Side-chain edits in a minibinder against a RelE/ParE family toxin

The binder covered a stretch of beta sheet that mixes basic and aliphatic side chains, an adjoining loop carrying a valine and a phenylalanine, and the target's C-terminal tail. This surface belongs to a type II toxin-antitoxin system RelE/ParE family toxin from Mobiluncus mulieris. Every structure and change in binding described here was predicted, and none was measured.

Target sequence: MIWKTKYTGEAYKQLRKMDKTAARRVESYVNELSSLNDPRQRGKALTGVFGGLWRYQVGDYRVICKIIDGELTVIVIRIAHRSRAYRE

Starting binder, 92 residues: NKKEEAYKKAREELKKVYKKTKKKKRDVLREHPDLESEEVRETVINLSDELTVTKLLINALKTGNKKFLRDVAGALPKEGQKILKGFLKALQ

The two are predicted to dock like this:
Amino acid sequence: MIWKTKYTGEAYKQLRKMDKTAARRVESYVNELSSLNDPRQRGKALTGVFGGLWRYQVGDYRVICKIIDGELTVIVIRIAHRSRAYRE
Amino acid sequence: NKKEEAYKKAREELKKVYKKTKKKKRDVLREHPDLESEEVRETVINLSDELTVTKLLINALKTGNKKFLRDVAGALPKEGQKILKGFLKALQ
């Protein structure tokens, strides 16, 4: 199956500002999702009111996505560094 | 008018979700300062991701970023769509 992958403007800005090695790892990981039968074979659903969104762990980053089955599209919404999770 | 009022209401509801989720995260971190179990760490990550998405939606409603709102809101489960009900109607 061939899934399209897209980035929101906000996610693309983050990708441009990240460490280049980390950004390449994220891009490579997202590209790998395009060949899966279902991108949900990896990662985990978000909880609560956002349970339709999906997140992936790539090195020290979490990649939050929307998956649109009818369009066979994965949209990267946000990339977040793991260390930010543990701040109050 | 009706569209602006719907945006304001959705933003207010998302701010309530944000505050409630942030309090949950703070309480977990204070109760488990060592982050000693994988279950606790996963809970904190889930809450942090919810906060991140909630804040993005609040900002998108504030700035009128219709494309982002359409891209994110349409895939939410029914509970999440209730929060954005007025906005989703206004997009039509």

Each variant was made from, and compared with, the best design up to that point, called the reference.

In the E50N variant, the binder's predicted hold on the target was far weaker. Binder Glu50, in helix 2, had rested against target Phe50, and with asparagine the binder could not be placed reliably. The lost length or charge may have mattered.

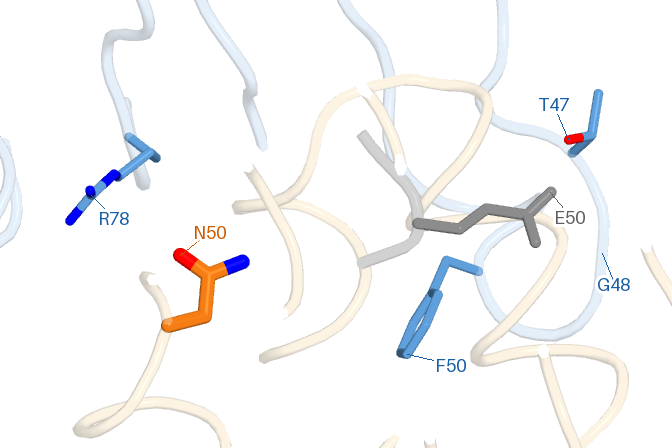
E50N overlaid on the reference pose, with the old side chain gray, the new one orange, and target Thr47, Gly48, Phe50 and Arg78 blue. Throughout, dashed lines are the polar contacts of just the one model drawn; the text follows the consensus of the predictions, so the two can differ.

The computed effect of R11K/V53L/T54S was strongly unfavorable for binding. Binder Val53 had nestled among target Phe50, Leu53 and Ile64, binder Thr54 had also met Phe50, and binder Arg11 had no regular partner. No dependable complex emerged, so crowding by leucine is only a guess.

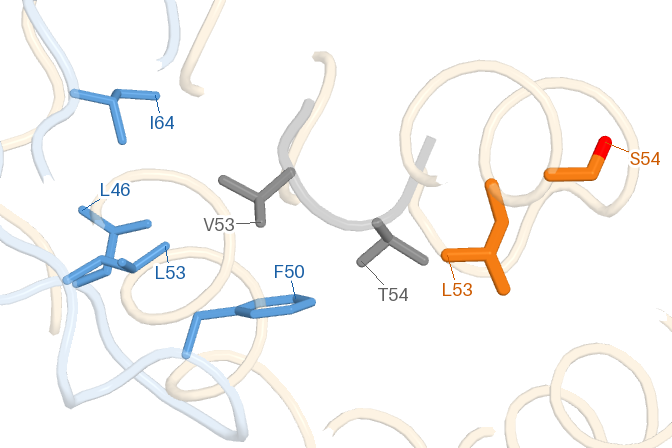
V53L/T54S overlaid on the reference pose, with target Leu46, Phe50, Leu53 and Ile64.

Judged against the reference, the modelled hold of R26K/L29Y/E79I was much looser. Binder Leu29 had touched target Glu88, which binder Arg26 only grazed, and binder Glu79 had leaned on target Val49. The variant's placement was too uncertain to show what changed.

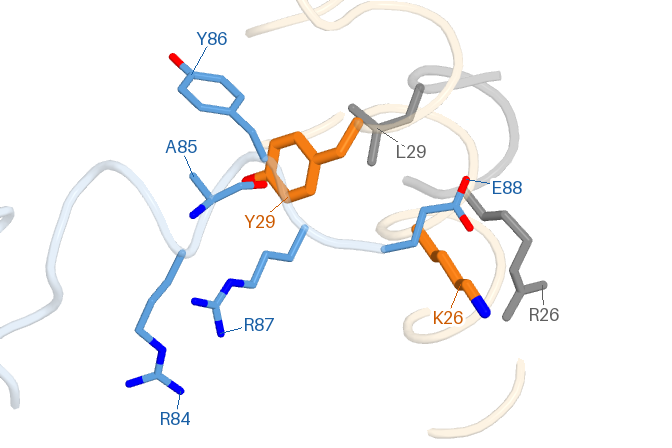
R26K/L29Y overlaid on the reference pose, with target Arg84 through Glu88.

K8E was predicted to make little difference to binding. Neither side chain at this helix 1 position engaged the target steadily, which probably explains why reversing the charge was tolerated. The reference was retained.

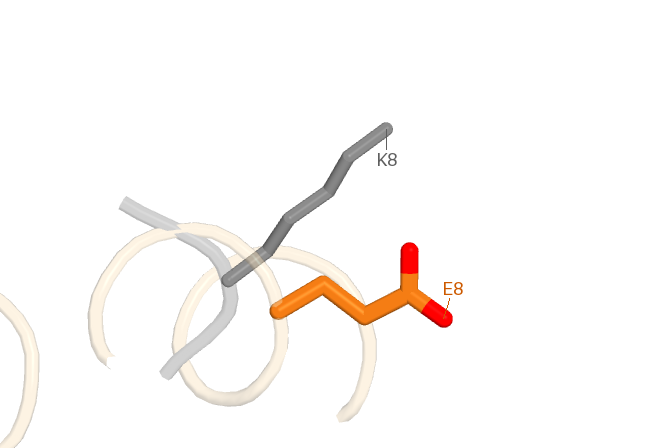
K8E, with no target residue near enough to draw.

In the K25R/L29R/G74Q variant, predicted recognition of the target was poorer. Binder Lys25 had hydrogen-bonded to the backbone of target Ala85 and Arg87, whereas arginine bonded to that of Glu88. Binder Arg29 added bonds to the backbone of target Tyr86 and Glu88, and position 74 still only brushed target Lys66. The rearranged bonds may have suited the tail less well.

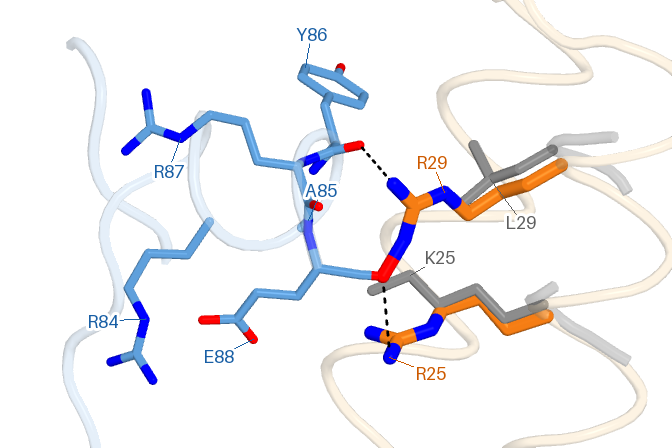
K25R/L29R beside target Arg84 through Glu88.

With R26E/R70E, the computed hold was essentially unchanged, and the edits were not kept. Binder position 26 stopped grazing target Glu88, and position 70 lost its backbone hydrogen bond to target Lys66. Contacts with target Thr47, Val49 and Arg87 also lapsed elsewhere, apparently at little net cost.

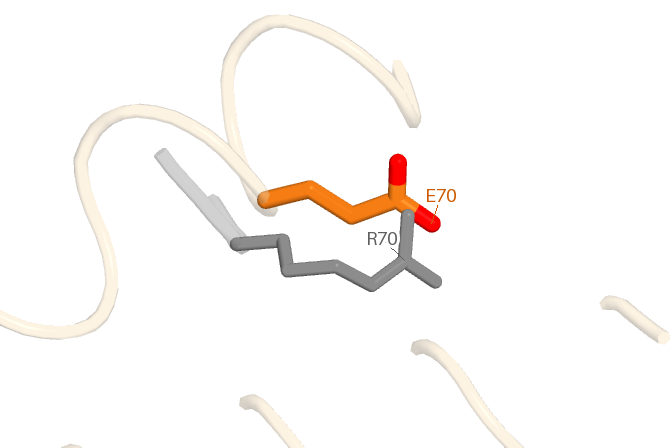
R70E, with no target residue within drawing range.

S48F/T52Y had an unfavorable effect on predicted binding. In helix 2, phenylalanine extended binder Ser48's contact with target Ala85 to Ala80 and Arg84, while tyrosine, like binder Thr52, lay against target Arg78. Packing on target Thr47 and Val49 was lost elsewhere, so the rings may have shifted the binder's seating.

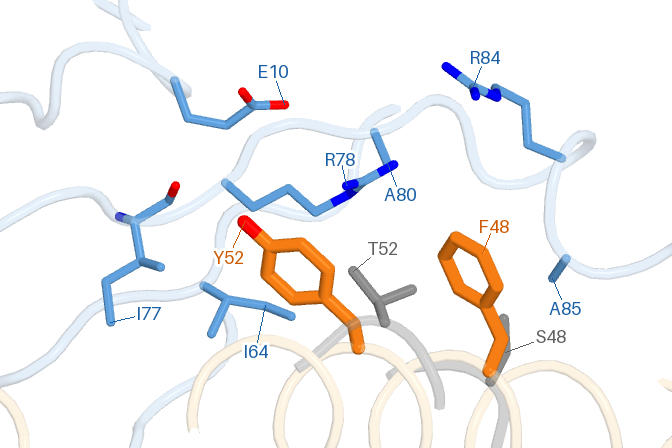
S48F/T52Y with target residues including Arg78, Ala80, Arg84 and Ala85.

Relative to the reference, T54I/V72Q was expected to hold more loosely. Binder Thr54 had touched target Phe50, and binder Val72, in helix 3, target Ile77. A polar amide may be a poor partner for isoleucine, but there was no trustworthy pose to check.

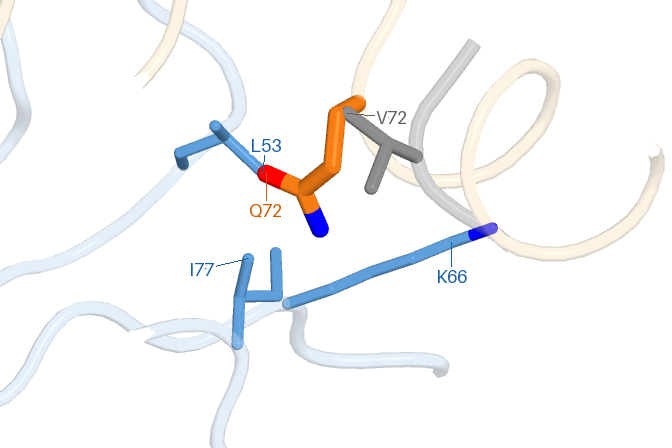
V72Q overlaid on the reference pose, with target Leu53, Lys66 and Ile77.

T52I/K85P was predicted to improve binding and became the reference. Binder Ile52 kept threonine's contact with target Arg78, perhaps matching the arginine's aliphatic stem better. Binder position 85 had no steady contact before or after, and binder Glu79 left target Val49. The contacts did not reveal which edit helped.

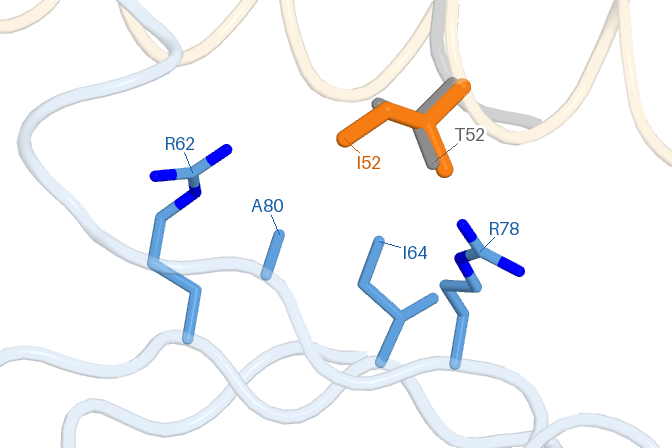
T52I with target Arg62, Ile64, Arg78 and Ala80.

In the A75G/G80A variant, modelled recognition was better, and both edits were carried forward. Binder Ala75, in a loop, had lain against target Gly52 and Lys66; glycine only skimmed Lys66, but the backbone of binder Gly74 gained a hydrogen bond to it. Position 80 still grazed target Val49, and binder Pro77 left target Gly51. A more pliable loop and a helix 4 steadied by alanine are both plausible causes.

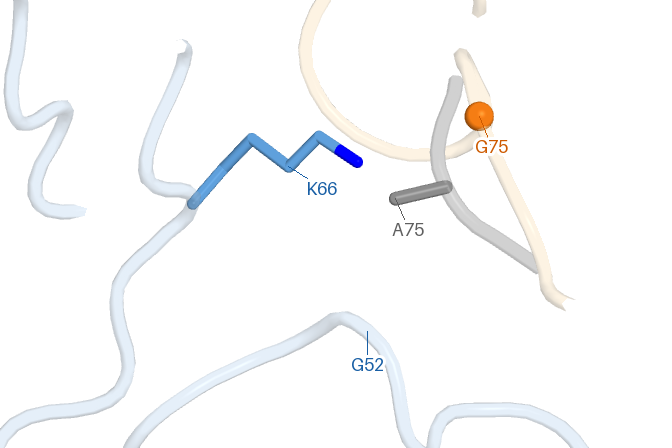
A75G with target Gly52 and Lys66.

In the N46T/V53Y variant, the predicted hold was far weaker. Threonine kept binder Asn46's hydrogen bond to target Arg55 but not its packing on Thr47. Binder Tyr53 stayed against target Phe50 and Leu53 while trading Ile64 for Ile77, and binder Ser48 gained a bond to the backbone of target Ala85. As with leucine earlier, position 53 may have lacked room, though neither substitution was tested alone.

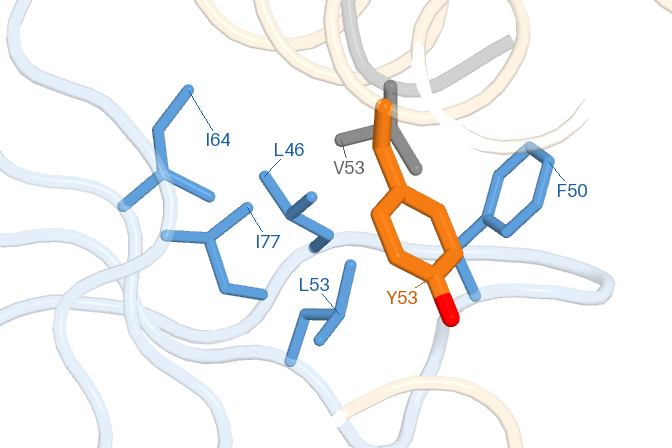
V53Y among target Leu46, Phe50, Leu53, Ile64 and Ile77.

The computed effect of T21V/E50H/I83M was favorable for binding, making it the reference. Binder Glu50 had by now been bonding to target Thr47 as well as touching Phe50. Histidine bonded to the Thr47 backbone and lay against both target Leu46 and Phe50, as a polar ring can. Binder Met83 kept isoleucine's contact with target Val49, and position 21 remained without a partner. Elsewhere, binder Asn46 exchanged packing for hydrogen bonds with target Thr47, binder Pro77 regained target Gly51, and binder Leu84 left target Val49. Histidine is a plausible contributor, but it was not isolated.

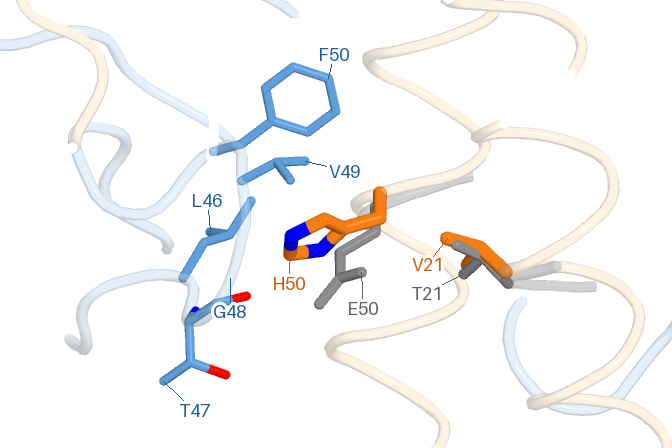
T21V/E50H with target Leu46 through Phe50.

Judged against this reference, the modelled hold of R26K/H50N was looser. Binder position 26 stayed out of contact. Binder Asn50 bonded to the backbone of target Thr47 and Phe50 and still touched Phe50, but lost Leu46. Among other shifts, the bond to target Lys66 moved from binder Gly74 to Asp71. Both asparagine results suggest that it was too short for this site.

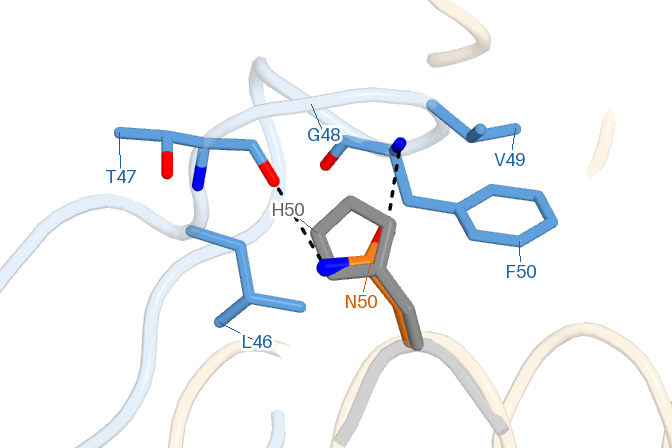
H50N with target Leu46 through Phe50.

V72I/L84F was predicted to impair binding severely. Binder Ile72 met target Ile77 just as valine had, while phenylalanine gave up binder Leu84's faint touch on target Phe50. Binder Asn46 also lost its bond to the backbone of target Thr47. These modest changes did not explain so large a drop.

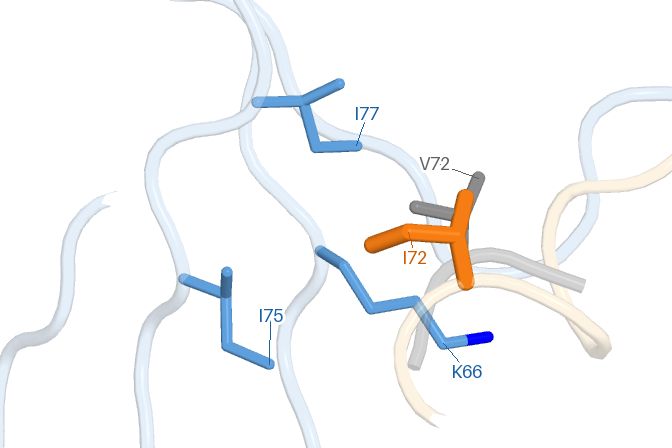
V72I with target Lys66, Ile75 and Ile77.

In the S48Y/I52Q variant, computed recognition was poorer. Binder Tyr48 reached target Arg84 as well as Ala85, and binder Gln52 gained a hydrogen bond to target Arg78 but lost Ile64. Binder Asp49 also lost its salt bridge to target Arg55, and binder His50 its contact with target Leu46. Again, a ring at position 48 may have displaced helix 2.

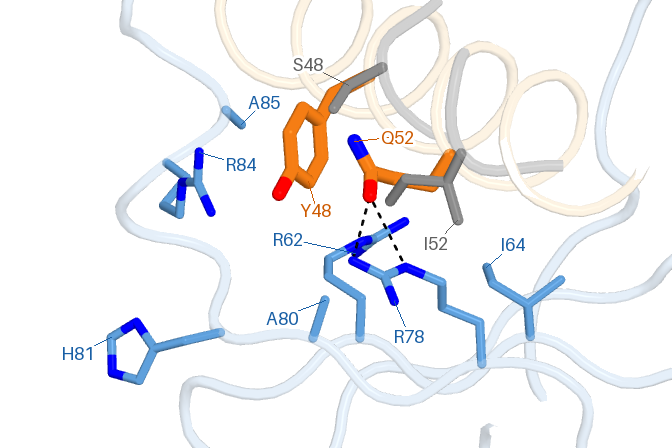
S48Y/I52Q with target residues including Ile64, Arg78, Arg84 and Ala85.

With L29F, the predicted hold was weaker. Binder Leu29, in helix 1, only brushed target Tyr86 at this stage, whereas phenylalanine pressed against both Tyr86 and Glu88. The added contacts did not account for the loss, although tyrosine and arginine here had also accompanied setbacks, suggesting that bulk was unwelcome.

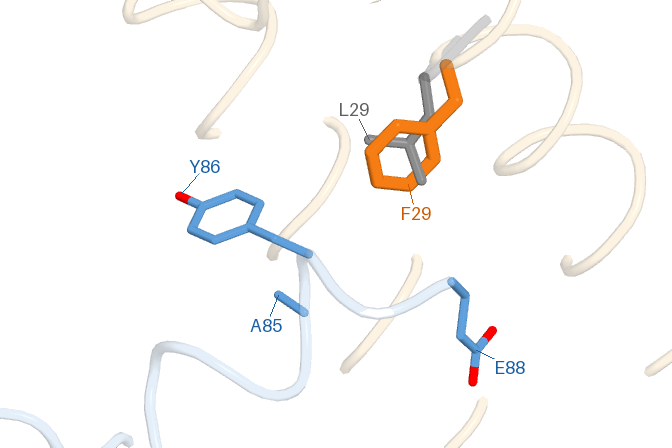
L29F with target Ala85, Tyr86 and Glu88.

G74Q alone had a favorable effect on predicted binding and was kept. The binder loop retained its backbone bond to target Lys66, and the new side chain added no direct contact. Binder Asp71 gained target Ile68 and binder Leu84 gained target Val49 and Phe50, while binder Val72 left target Ile77. Replacing glycine may have settled the loop. The earlier K25R/L29R/G74Q loss may therefore have come from the arginines, though the background differed.

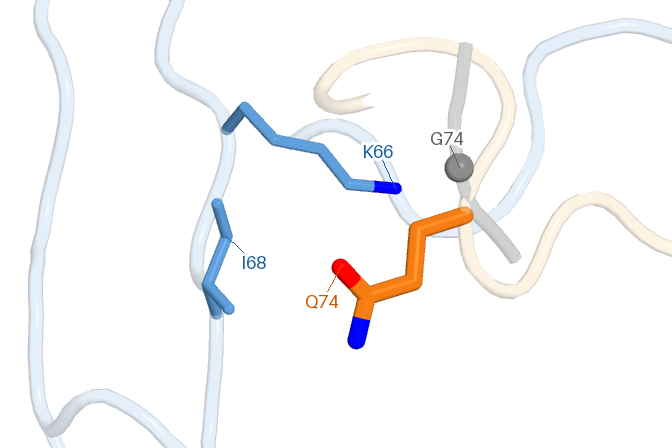
G74Q with target Lys66 and Ile68.

Compared with the reference, E42D/N46H was expected to hold far more loosely. Binder Asp42 preserved glutamate's salt bridges to target Lys44 and Arg55, but histidine replaced binder Asn46's hydrogen bonds to target Thr47 with packing on Leu46. Among several other shifts, binder His50 lost that same leucine. Losing the amide's bonds is a likely cause, though the shorter acid may have contributed.

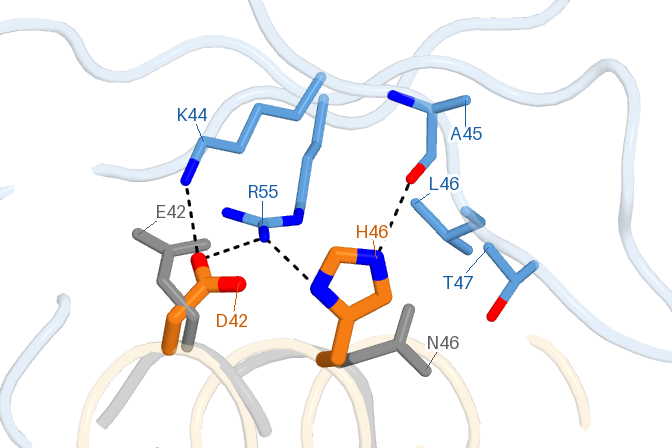
E42D/N46H with target Lys44 through Thr47 and Arg55.

The best design was the G74Q variant, carrying T21V/E50H/T52I/G74Q/A75G/G80A/I83M/K85P in all. It was predicted to bind far better than the start, with a confidently modelled interface.

Final sequence: NKKEEAYKKAREELKKVYKKVKKKKRDVLREHPDLESEEVRETVINLSDHLIVTKLLINALKTGNKKFLRDVAQGLPKEAQKMLPGFLKALQ

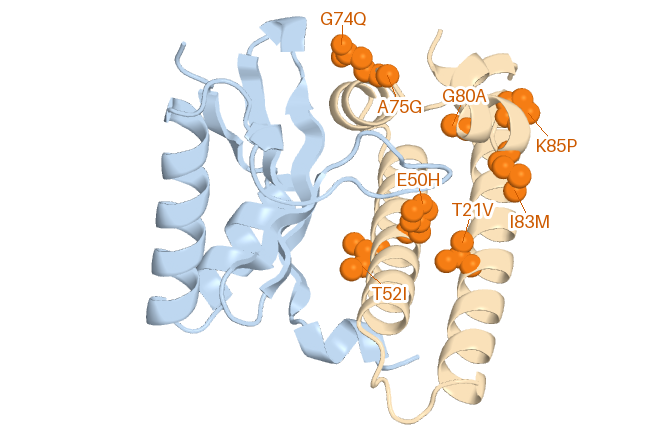
The final complex, with the target pale blue, the binder pale orange and side chains that differ from the start as orange spheres.

The predictions favor a binder whose helix 2 carries the interface, with acids at 42 and 49 facing the target's Lys44, Arg55 and Arg62. They favor asparagine at 46 and histidine at 50 to hydrogen-bond with the target loop around Thr47, isoleucine at 52 against target Ile64 and Arg78, and a compact valine at 53 beside target Phe50. Nonpolar binder residues Leu57, Leu76, Pro77, Met83 and Leu84 enclose target Val49 and Phe50. At the edges, binder Lys25 bonds to the tail's backbone, binder Leu35 and Val44 meet target Tyr86, binder Phe68 covers target Ile77, and the binder's Gln74–Gly75 loop offers its backbone to target Lys66.

The predictions disfavor asparagine at binder position 50 and phenylalanine at 29. Less certainly, since these edits came in combination, they disfavor rings at 48, larger residues at 53 and replacement of Asn46, Thr54 or Val72. On this surface, a bigger side chain with more contacts was often no better a fit.